Student: The target is the DUF5678 domain-containing protein from Protostomia, and the binder is an antibody Fv. H: marks the heavy chain and L: the light chain, each numbered straight through from its first residue.
Target sequence: MPKAFDLPARRDEFLNYAKNHPDTLWVKKNNEHRGIKIQSVKTIDLSDKNSFIQEYLSHPFLIDNR
Starting binder, the first reference: VH: QVQLQQSGPDVVRPGVSVKISCKGSGYSITYVQMHWVKQSHAKSLEWIGVILAGINFLKYNQKFKGKAAITVDKSSSTAYLELARLTSEDSAIYYCASQGVDTGMDYWGQGTSVTVSS VL: DIVLTQSPATLSVTPGDSVSLSCRASQTVKNDLHWYQQKSHESPRLLIKYATTLESGIPSRFSGSGSGTDFTLSINSVETEDFGMYFCQQDYEYPYTFGAGTKLELK

Co-folded model of the target and the binder:
């Protein structure tokens, strides 16, 4: 099952997991009005309340071989 | 290396539907967001909607609900935009554009001209 | 809907001039603002992502600044290949919206 983290409650858990999985891509979901994004850990805005980050891709370099 | 190839131009009568294709190469369509954008004669750009096939996510601009239908055929890496009950106001160039990781819309199709004439 | 207001509508310049193009959002989009160039008879091309980050392959004479509601695209020493339309776009919230564009043209 994909890893997922409710924000802000599990912010530190997310950062610790992401530190050990630097190539993982994430889908960030906010309320239905906010645009979803496919992001690396470096670009995710962790300040949004009531948001949700879900593991999307763990090995993005394999995409080029499709 | 990523390329989006759209279907050719359409000239159609009012009241019919048209289905525009956008075939991607150099990537799997399940790993990007695929957007559709309308550009009318005044050069203005309007976002129609987005599909992210990898999680079955689909969102429309409210302005285009009932007019536009966005679908994907994952096996052929092809996205589709169907426009229903065409009027002259639907005459425009329609673009597909993919949005990858940590970016805006970084790849665009060449555009498909739709002309609605009576 | 978030309205993006671009100014000026047209900017007439001589190659070698440095210029700035403005994009103002009707509410905050944080840094979820991107800039595109569209030359005549071409598709838009991404220039700047997340307000300030230059897209790969784009000349370093292009730069972006701003956050929140006020954003600027700068071109240091315009070249003849730079003439065309420039659009800002936000993907902070749905529906995604574009500005009406600034036309950069030869004086």
């Amino acid at each position: 099952m994909p890893k997922a983290f409710d924000l802000p409650a599990r912010r530190d858990e997310f950062l610790n997991y992401a530190k050990n999985h630097p190539d993982t891509l994430w889908v960030k979901k906010n309320n239905e009005h906010r645009g979803i994004k496919i992001q690396s850990v470096k670009t995710i805005d962790l300040s949004d309340k009531n948001s949700f980050i879900q593991e999307y891709l763990s090995h993005p370099f394999l995409i080029d071989n499709r | 290396q990523v390329q989006l190839q759209q279907s050719g131009p359409d000239v159609v009568r009012p009241g019919v539907s048209v289905k525009i294709s956008c075939k991607g190469s150099g990537y799997s369509i399940t790993y990007v967001q695929m957007h559709w954008v309308k550009q009318s004669h005044a050069k203005s750009l309007e976002w129609i909607g987005v599909i992210l096939a990898g999680i079955n996510f689909l969102k429309y601009n409210q302005k285009f609900k009932g007019k536009a239908a966005i679908t994907v055929d994952k096996s052929s890496s092809t996205a589709y935009l169907e426009l229903a009950r065409l009027t002259s106001e639907d005459s425009a160039i329609y673009y597909c554009a993919s949005q990858g990781v940590d970016t805006g819309m970084d790849y665009w199709g060449q555009g498909t001209s739709v002309t609605v004439s009576s | 809907d978030i309205v993006l207001t671009q100014s000026p509508a047209t900017l007439s310049v001589t190659p070698g001039d440095s210029v700035s193009l403005s994009c103002r959002a009707s509410q905050t989009v944080k840094n979820d603002l991107h800039w595109y160039q569209q030359k005549s008879h071409e598709s838009p091309r991404l220039l700047i992502k997340y307000a300030t980050t230059l897209e790969s392959g784009i000349p370093s004479r292009f730069s972006g600044s701003g956050s929140g509601t006020d954003f600027t695209l700068s071109i240091n020493s315009v070249e003849t290949e730079d003439f065309g339309m420039y659009f800002c776009q936000q993907d902070y919230e749905y529906p995604y919206t574009f500005g009406a564009g600034t036309k950069l043209e030869l004086k």

Tutor: Structures and binding outcomes here are all computed predictions, with no laboratory evidence behind them.

Student: The first trial is H:T30I, in CDR-H1. Would one anticipate the variant to bind the target less well than the reference?

Tutor: No, comparable binding is predicted, so the reference stays as it is. H:T30 reaches the target's Y56 through a hydrogen bond from its own backbone, and H:I30 keeps that bond. The side chain has no listed contact before or after, which probably explains why trading a polar group for a greasy one matters so little.

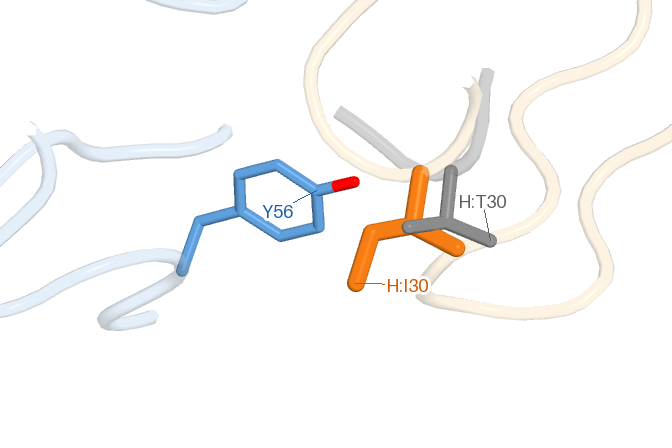
Close-up of H:T30I near the target's Y56, with the old side chain in gray, the new one in orange and the target's residues in blue. These views use one predicted model apiece and draw its polar contacts as dashes; the text goes by what most predictions agree on, which may be fewer bonds.

Student: Next comes L:D91H, in CDR-L3. Weaker or stronger?

Tutor: Neither, by prediction, and the reference is unchanged. L:D91 forms a salt bridge with the target's K37, packs against it and adds a backbone hydrogen bond. L:H91 keeps only the backbone bond. Two bonds elsewhere also vanish: H:Q33 to the backbone of I36, and H:D102 to I38, backbone to backbone. The contacts alone would suggest a loss, so they don't explain the flat result. Perhaps the backbone bond to K37 carries much of this position's value.

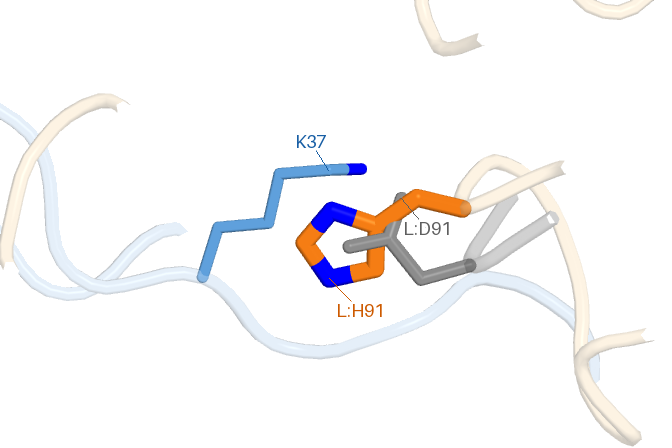
Close-up of L:D91H beside the target's K37.

Student: In CDR-H2, the replacement is H:G54P. Verdict?

Tutor: Beneficial, according to the prediction, and H:P54 enters the reference. H:G54 only grazes the target's Y56, having no side chain to offer. H:P54 packs against that tyrosine, and the likely reason for the gain is this added nonpolar surface against an aromatic ring. Nearby, the backbone hydrogen bond to Y56 passes from H:T30 to H:Y31.

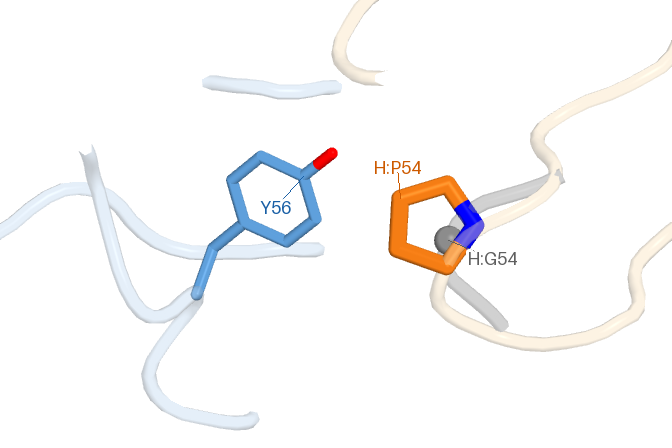
Close-up of H:G54P facing the target's Y56.

Student: Now L:Y92I, in CDR-L3. If the reference acquires it, which way would binding move?

Tutor: Downward, most likely, so L:Y92 stays. In the reference, L:Y92 packs on the target's R34, hydrogen-bonds to it and pairs with G35 backbone to backbone. L:I92 keeps the packing and the G35 bond but loses the hydrogen bonds to R34. New packing by H:L52 on I36 and by L:E93 on R34 doesn't make up for it in the prediction. One inference is that R34 prefers a partner that is both aromatic and polar, and isoleucine is neither.

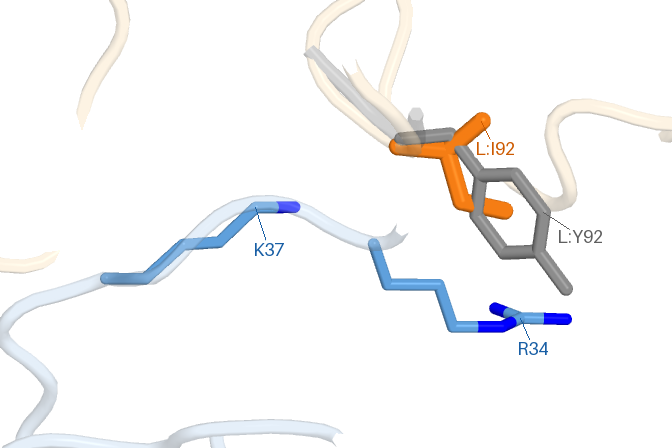
Close-up of L:Y92I with the target's R34 and K37.

Student: This trial pairs H:Y31F, in CDR-H1, with L:D32Y, in CDR-L1. Does the pair impair binding?

Tutor: Yes, the model expects weaker binding, and neither replacement is kept. H:F31 retains the backbone bond to the target's Y56, while its side chain packs on S58 and F61 instead of L62. At the other site, L:D32 has a salt bridge with K37, and L:Y32 merely packs there. L:D91 loses its own salt bridge with K37, and H:Q33 loses its contacts with I36, though L:Y96 gains a hydrogen bond to K37. Removing a negative charge beside a lysine is a plausible cause, but the trial can't separate the two replacements.

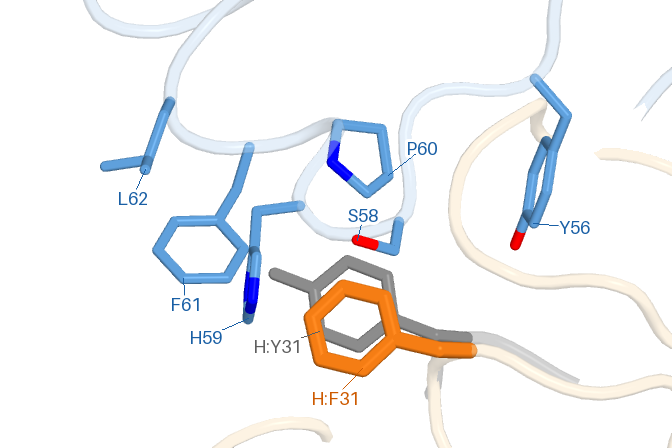
Close-up of H:Y31F among the target's Y56, S58, H59, P60, F61 and L62.

Student: Back in CDR-L3, the trial is L:Y94L. Would one anticipate weaker binding than the reference's?

Tutor: No, the prediction is comparable binding, and the reference keeps L:Y94. Both residues pair with the target's H33 backbone to backbone and pack on H33, R34 and G35. The tyrosine's side chain also hydrogen-bonds to the backbone of I36, which leucine can't do. L:Y92 loses bonds to R34 and G35 as well, while H:L52 and H:F57 gain packing on I36 and G35. Perhaps leucine gets by because it is still a sizeable nonpolar group over the same three residues.

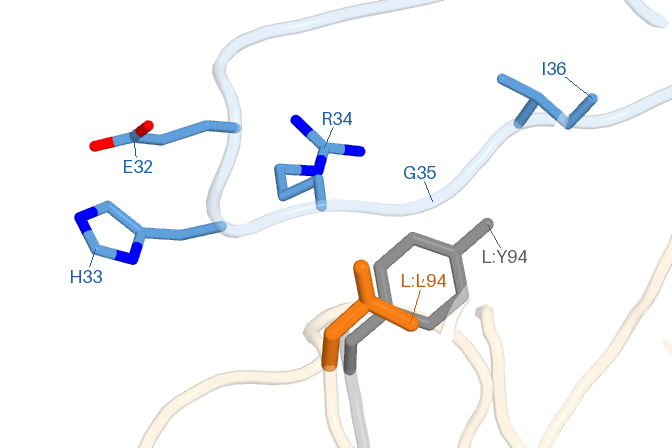
Close-up of L:Y94L with the target's E32, H33, R34, G35 and I36.

Student: Two CDR-L3 replacements come together here, L:D91E and L:Y96N. Weaker or stronger?

Tutor: Weaker, by prediction, so both are dropped. L:E91 has the same charge as L:D91 but a longer side chain, and it only packs on the target's K37, without the salt bridge or the backbone bond. L:Y96 packs on G35, whereas L:N96 has no steady contact. Bonds from H:Q33 to I36 and from L:Y92 to G35 also go, and a few new packing contacts elsewhere don't offset this. The extra length at 91 and the lost ring at 96 may both contribute, and nothing here divides the blame.

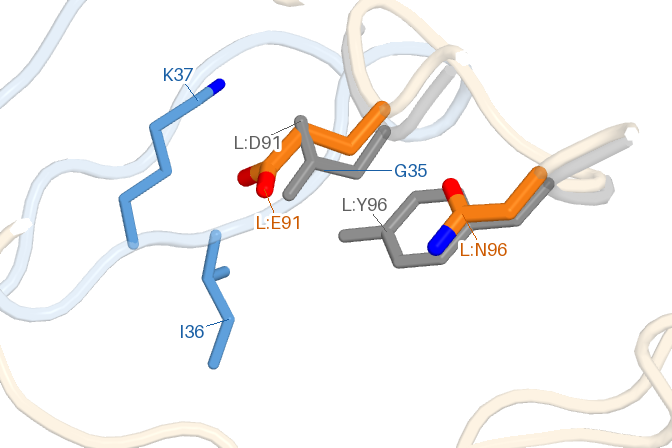
Close-up of L:D91E and L:Y96N with the target's G35, I36 and K37.

Student: The pair is now H:Y27W, in CDR-H1, and L:D32Q, in CDR-L1. Verdict?

Tutor: Detrimental, as predicted, and the reference stands. H:Y27 has no steady contact, and H:W27 finds one by packing on the target's R66. Meanwhile L:Q32 hardly touches K37, where L:D32 has a salt bridge, and L:D91 loses its salt bridge with K37 too. Glutamine is polar but uncharged, so the lost attraction to lysine is a reasonable suspect. As with L:D32Y, though, a second replacement clouds the reading.

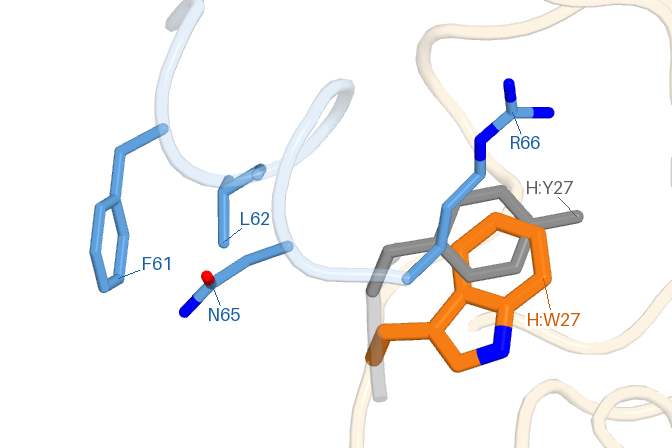
Close-up of H:Y27W near the target's F61, L62, N65 and R66.

Student: Position 92 of the light chain returns, this time as L:Y92A. Which way would binding move if the reference acquires it?

Tutor: Downward again, most likely, and L:Y92 remains. L:A92 keeps the backbone pairing with the target's G35 but loses every contact with R34, both packing and hydrogen bonds. L:Y94 also stops packing on H33. Alanine is too small to cover R34, and since L:Y92I keeps the packing and is still predicted weaker, bulk alone doesn't seem to be enough.

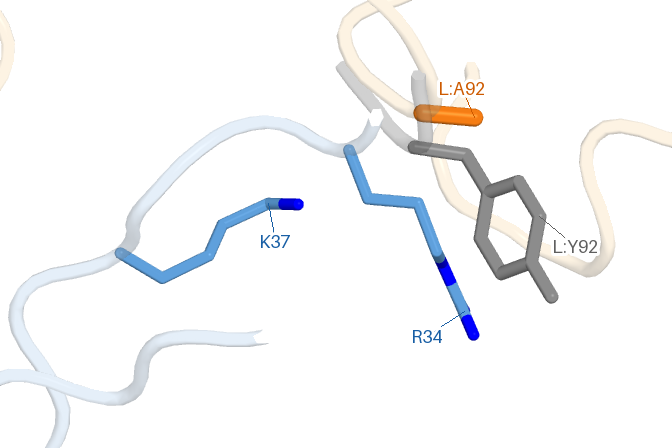
Close-up of L:Y92A with the target's R34 and K37.

Student: This trial joins L:Y50R, in CDR-L2, to L:E93Y, in CDR-L3. Does the pair impair binding?

Tutor: No, the prediction is improved binding, and both replacements join the reference. L:R50 packs on the target's T43, just as L:Y50 does. L:E93 barely meets H33, R34 and G35, while L:Y93 packs on H33 and R34. The broader aromatic surface at 93 is the more visible change and may be the source of the gain, but the two are never tried apart.

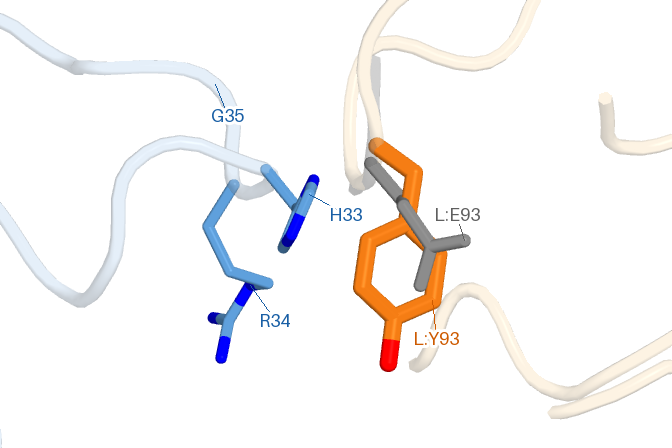
Close-up of L:E93Y with the target's H33, R34 and G35.

Student: Position 31 of the heavy chain comes up again, as H:Y31D. Would one anticipate weaker binding than the reference's?

Tutor: No, stronger binding is predicted, and H:D31 is carried forward. The backbone bond to the target's Y56 survives, and H:D31 also packs on P60. Around it, H:V32 gains packing on P60, and H:L52 and H:I55 gain packing on Y56. A shorter side chain may let these neighbors sit closer. That is an inference, as the contacts show no partner for the new negative charge.

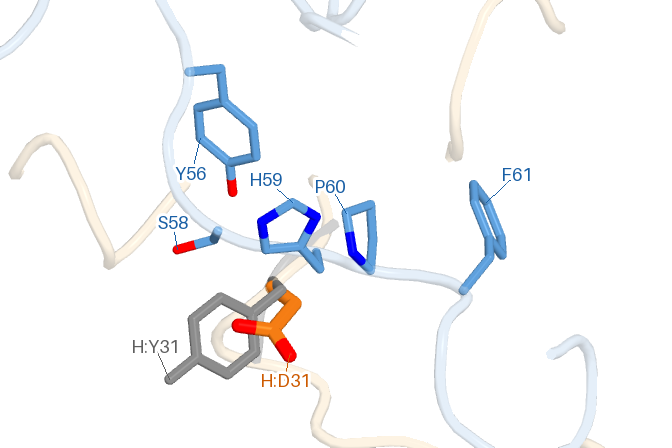
Close-up of H:Y31D with the target's Y56, S58, H59, P60 and F61.

Student: Then L:Y94R, in CDR-L3. Weaker or stronger?

Tutor: Much weaker, by prediction, so L:Y94 stays. L:R94 keeps the backbone pairing with the target's H33 and some packing there, but it no longer packs on R34 or G35. Its side chain bonds to the backbone of R34 rather than that of I36. On the heavy chain, H:L52 and H:I55 lose Y56, and H:K59 loses its bond to the backbone of E32. A likely cause is like charge: arginine is placed close to the target's own R34.

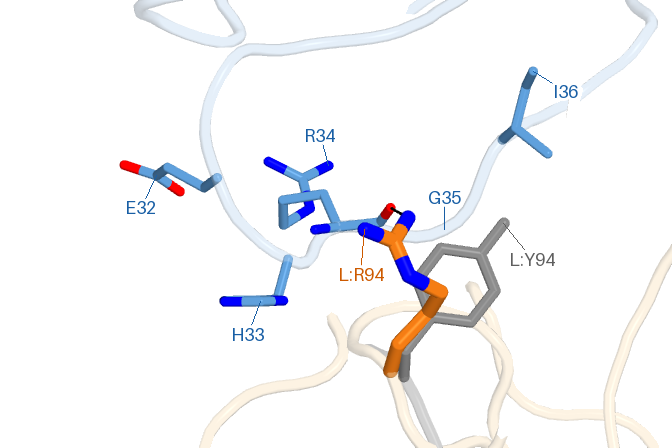
Close-up of L:Y94R with the target's E32, H33, R34, G35 and I36.

Student: H:F57W, in CDR-H2, is tried with L:D91L, in CDR-L3. Verdict?

Tutor: Strongly detrimental in the prediction, and neither is kept. H:W57 packs on the target's G35 and I36, where H:F57 packs on I36 alone. L:L91 keeps the backbone bond to K37 but loses the packing and the salt bridge. H:P54 and H:I55 both come off Y56, and H:K59 loses its bond to E32. The bulkier tryptophan may push the loop out of place, and an uncharged leucine suits lysine poorly, but the shares can't be told apart.

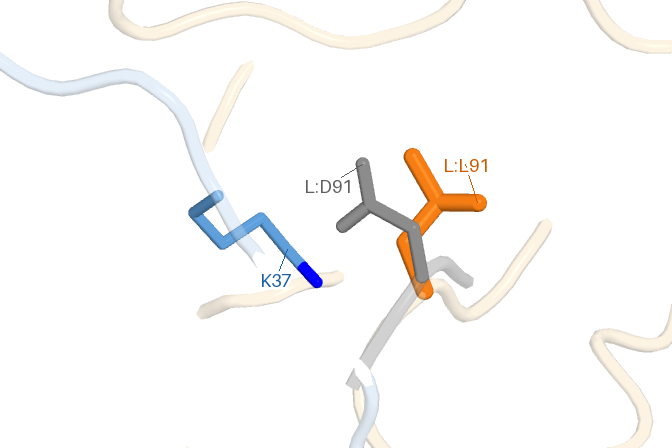
Close-up of L:D91L beside the target's K37.

Student: What about L:Y94F? If the reference acquires it, which way would binding move?

Tutor: Downward, most likely, and the tyrosine stays. L:F94 keeps the backbone pairing with the target's H33 and the packing on H33, R34 and G35. Only the side chain's bond to the backbone of I36 goes at this position. Farther off, H:Q33 loses its bond to I36, L:K30 its bond to S47 and L:D91 its packing on K37. The missing hydroxyl is the obvious suspect, yet L:Y94L lacks it too and is predicted level against an earlier reference, so the reason remains unsettled.

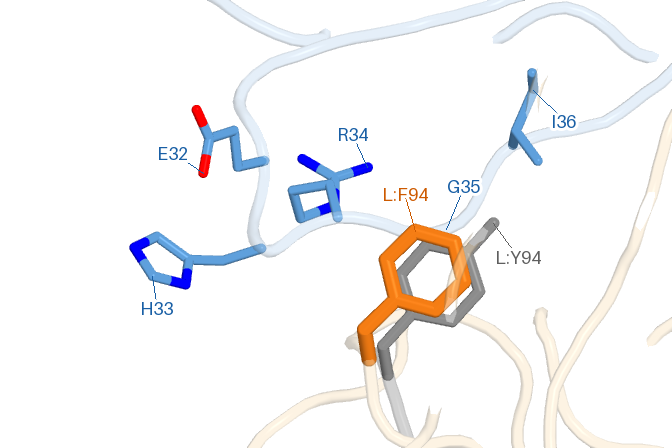
Close-up of L:Y94F with the target's E32, H33, R34, G35 and I36.

Student: In CDR-H3, the trial is H:V101M. Does it impair binding?

Tutor: Yes, severely, according to the prediction, and H:V101 stays. Both side chains pack on the target's L25, I38 and Q39, so the direct contacts don't explain the drop. Elsewhere, H:D102 stops packing on S40, L:D32 stops packing on K37 and L:Y96 loses a bond to the backbone of I36, while L:K30 gains a salt bridge with D48. Methionine is longer than valine, and may fit this spot less neatly.

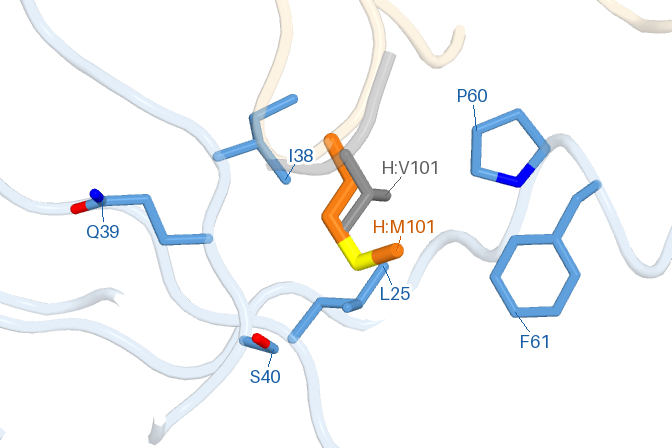
Close-up of H:V101M with the target's L25, I38, Q39, S40, P60 and F61.

Student: Which design stands as the best overall?

Tutor: The one carrying H:Y31D, H:G54P, L:Y50R and L:E93Y. It is predicted to bind far better than the starting binder.
Final binder: VH: QVQLQQSGPDVVRPGVSVKISCKGSGYSITDVQMHWVKQSHAKSLEWIGVILAPINFLKYNQKFKGKAAITVDKSSSTAYLELARLTSEDSAIYYCASQGVDTGMDYWGQGTSVTVSS VL: DIVLTQSPATLSVTPGDSVSLSCRASQTVKNDLHWYQQKSHESPRLLIKRATTLESGIPSRFSGSGSGTDFTLSINSVETEDFGMYFCQQDYYYPYTFGAGTKLELK

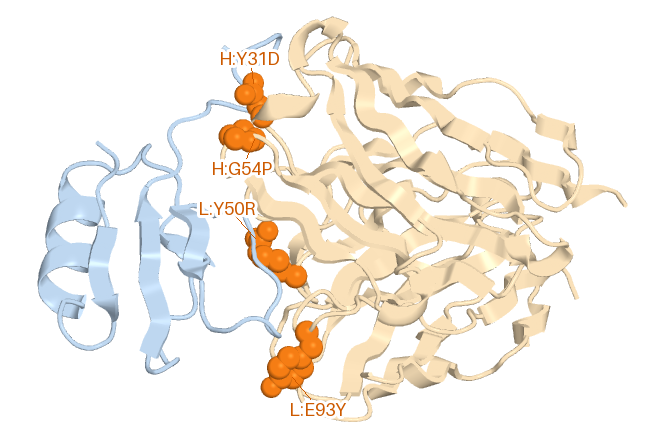
The whole final complex, with the target in pale blue, the binder in pale orange and the side chains that differ from the start as orange spheres.

Student: So what does this target want from a binder?

Tutor: The predictions favor three matched surfaces. Around the target's Y56 and P60, they favor compact or nonpolar heavy-chain residues: H:P54, H:L52, H:I55 and H:V32, with the short H:D31 beside them.

Along H33, R34 and G35, they favor tyrosines at L:92, L:93 and L:94. Position 92 is the clearest case, since both isoleucine and alanine are predicted weaker there. Position 94 tolerates leucine in one setting but not phenylalanine in a later one, and arginine is the choice to avoid. The case for L:Y93 is tied to L:R50.

At K37, acids at L:32 and L:91 make chemical sense. Both losses of L:D32 coincide with weaker predictions, though always alongside another replacement. L:D91 is less clear-cut, because histidine holds level there, while glutamate and leucine appear only in weaker pairs.

In the middle, H:V101 is best left alone, as even methionine is predicted to cost a great deal. H:D102, which bonds to S40 and T43, is never varied, so keeping it is a sensible precaution rather than a tested lesson. Above all, the predictions warn against placing positive charge against R34, and against judging a replacement only by the contacts it makes itself.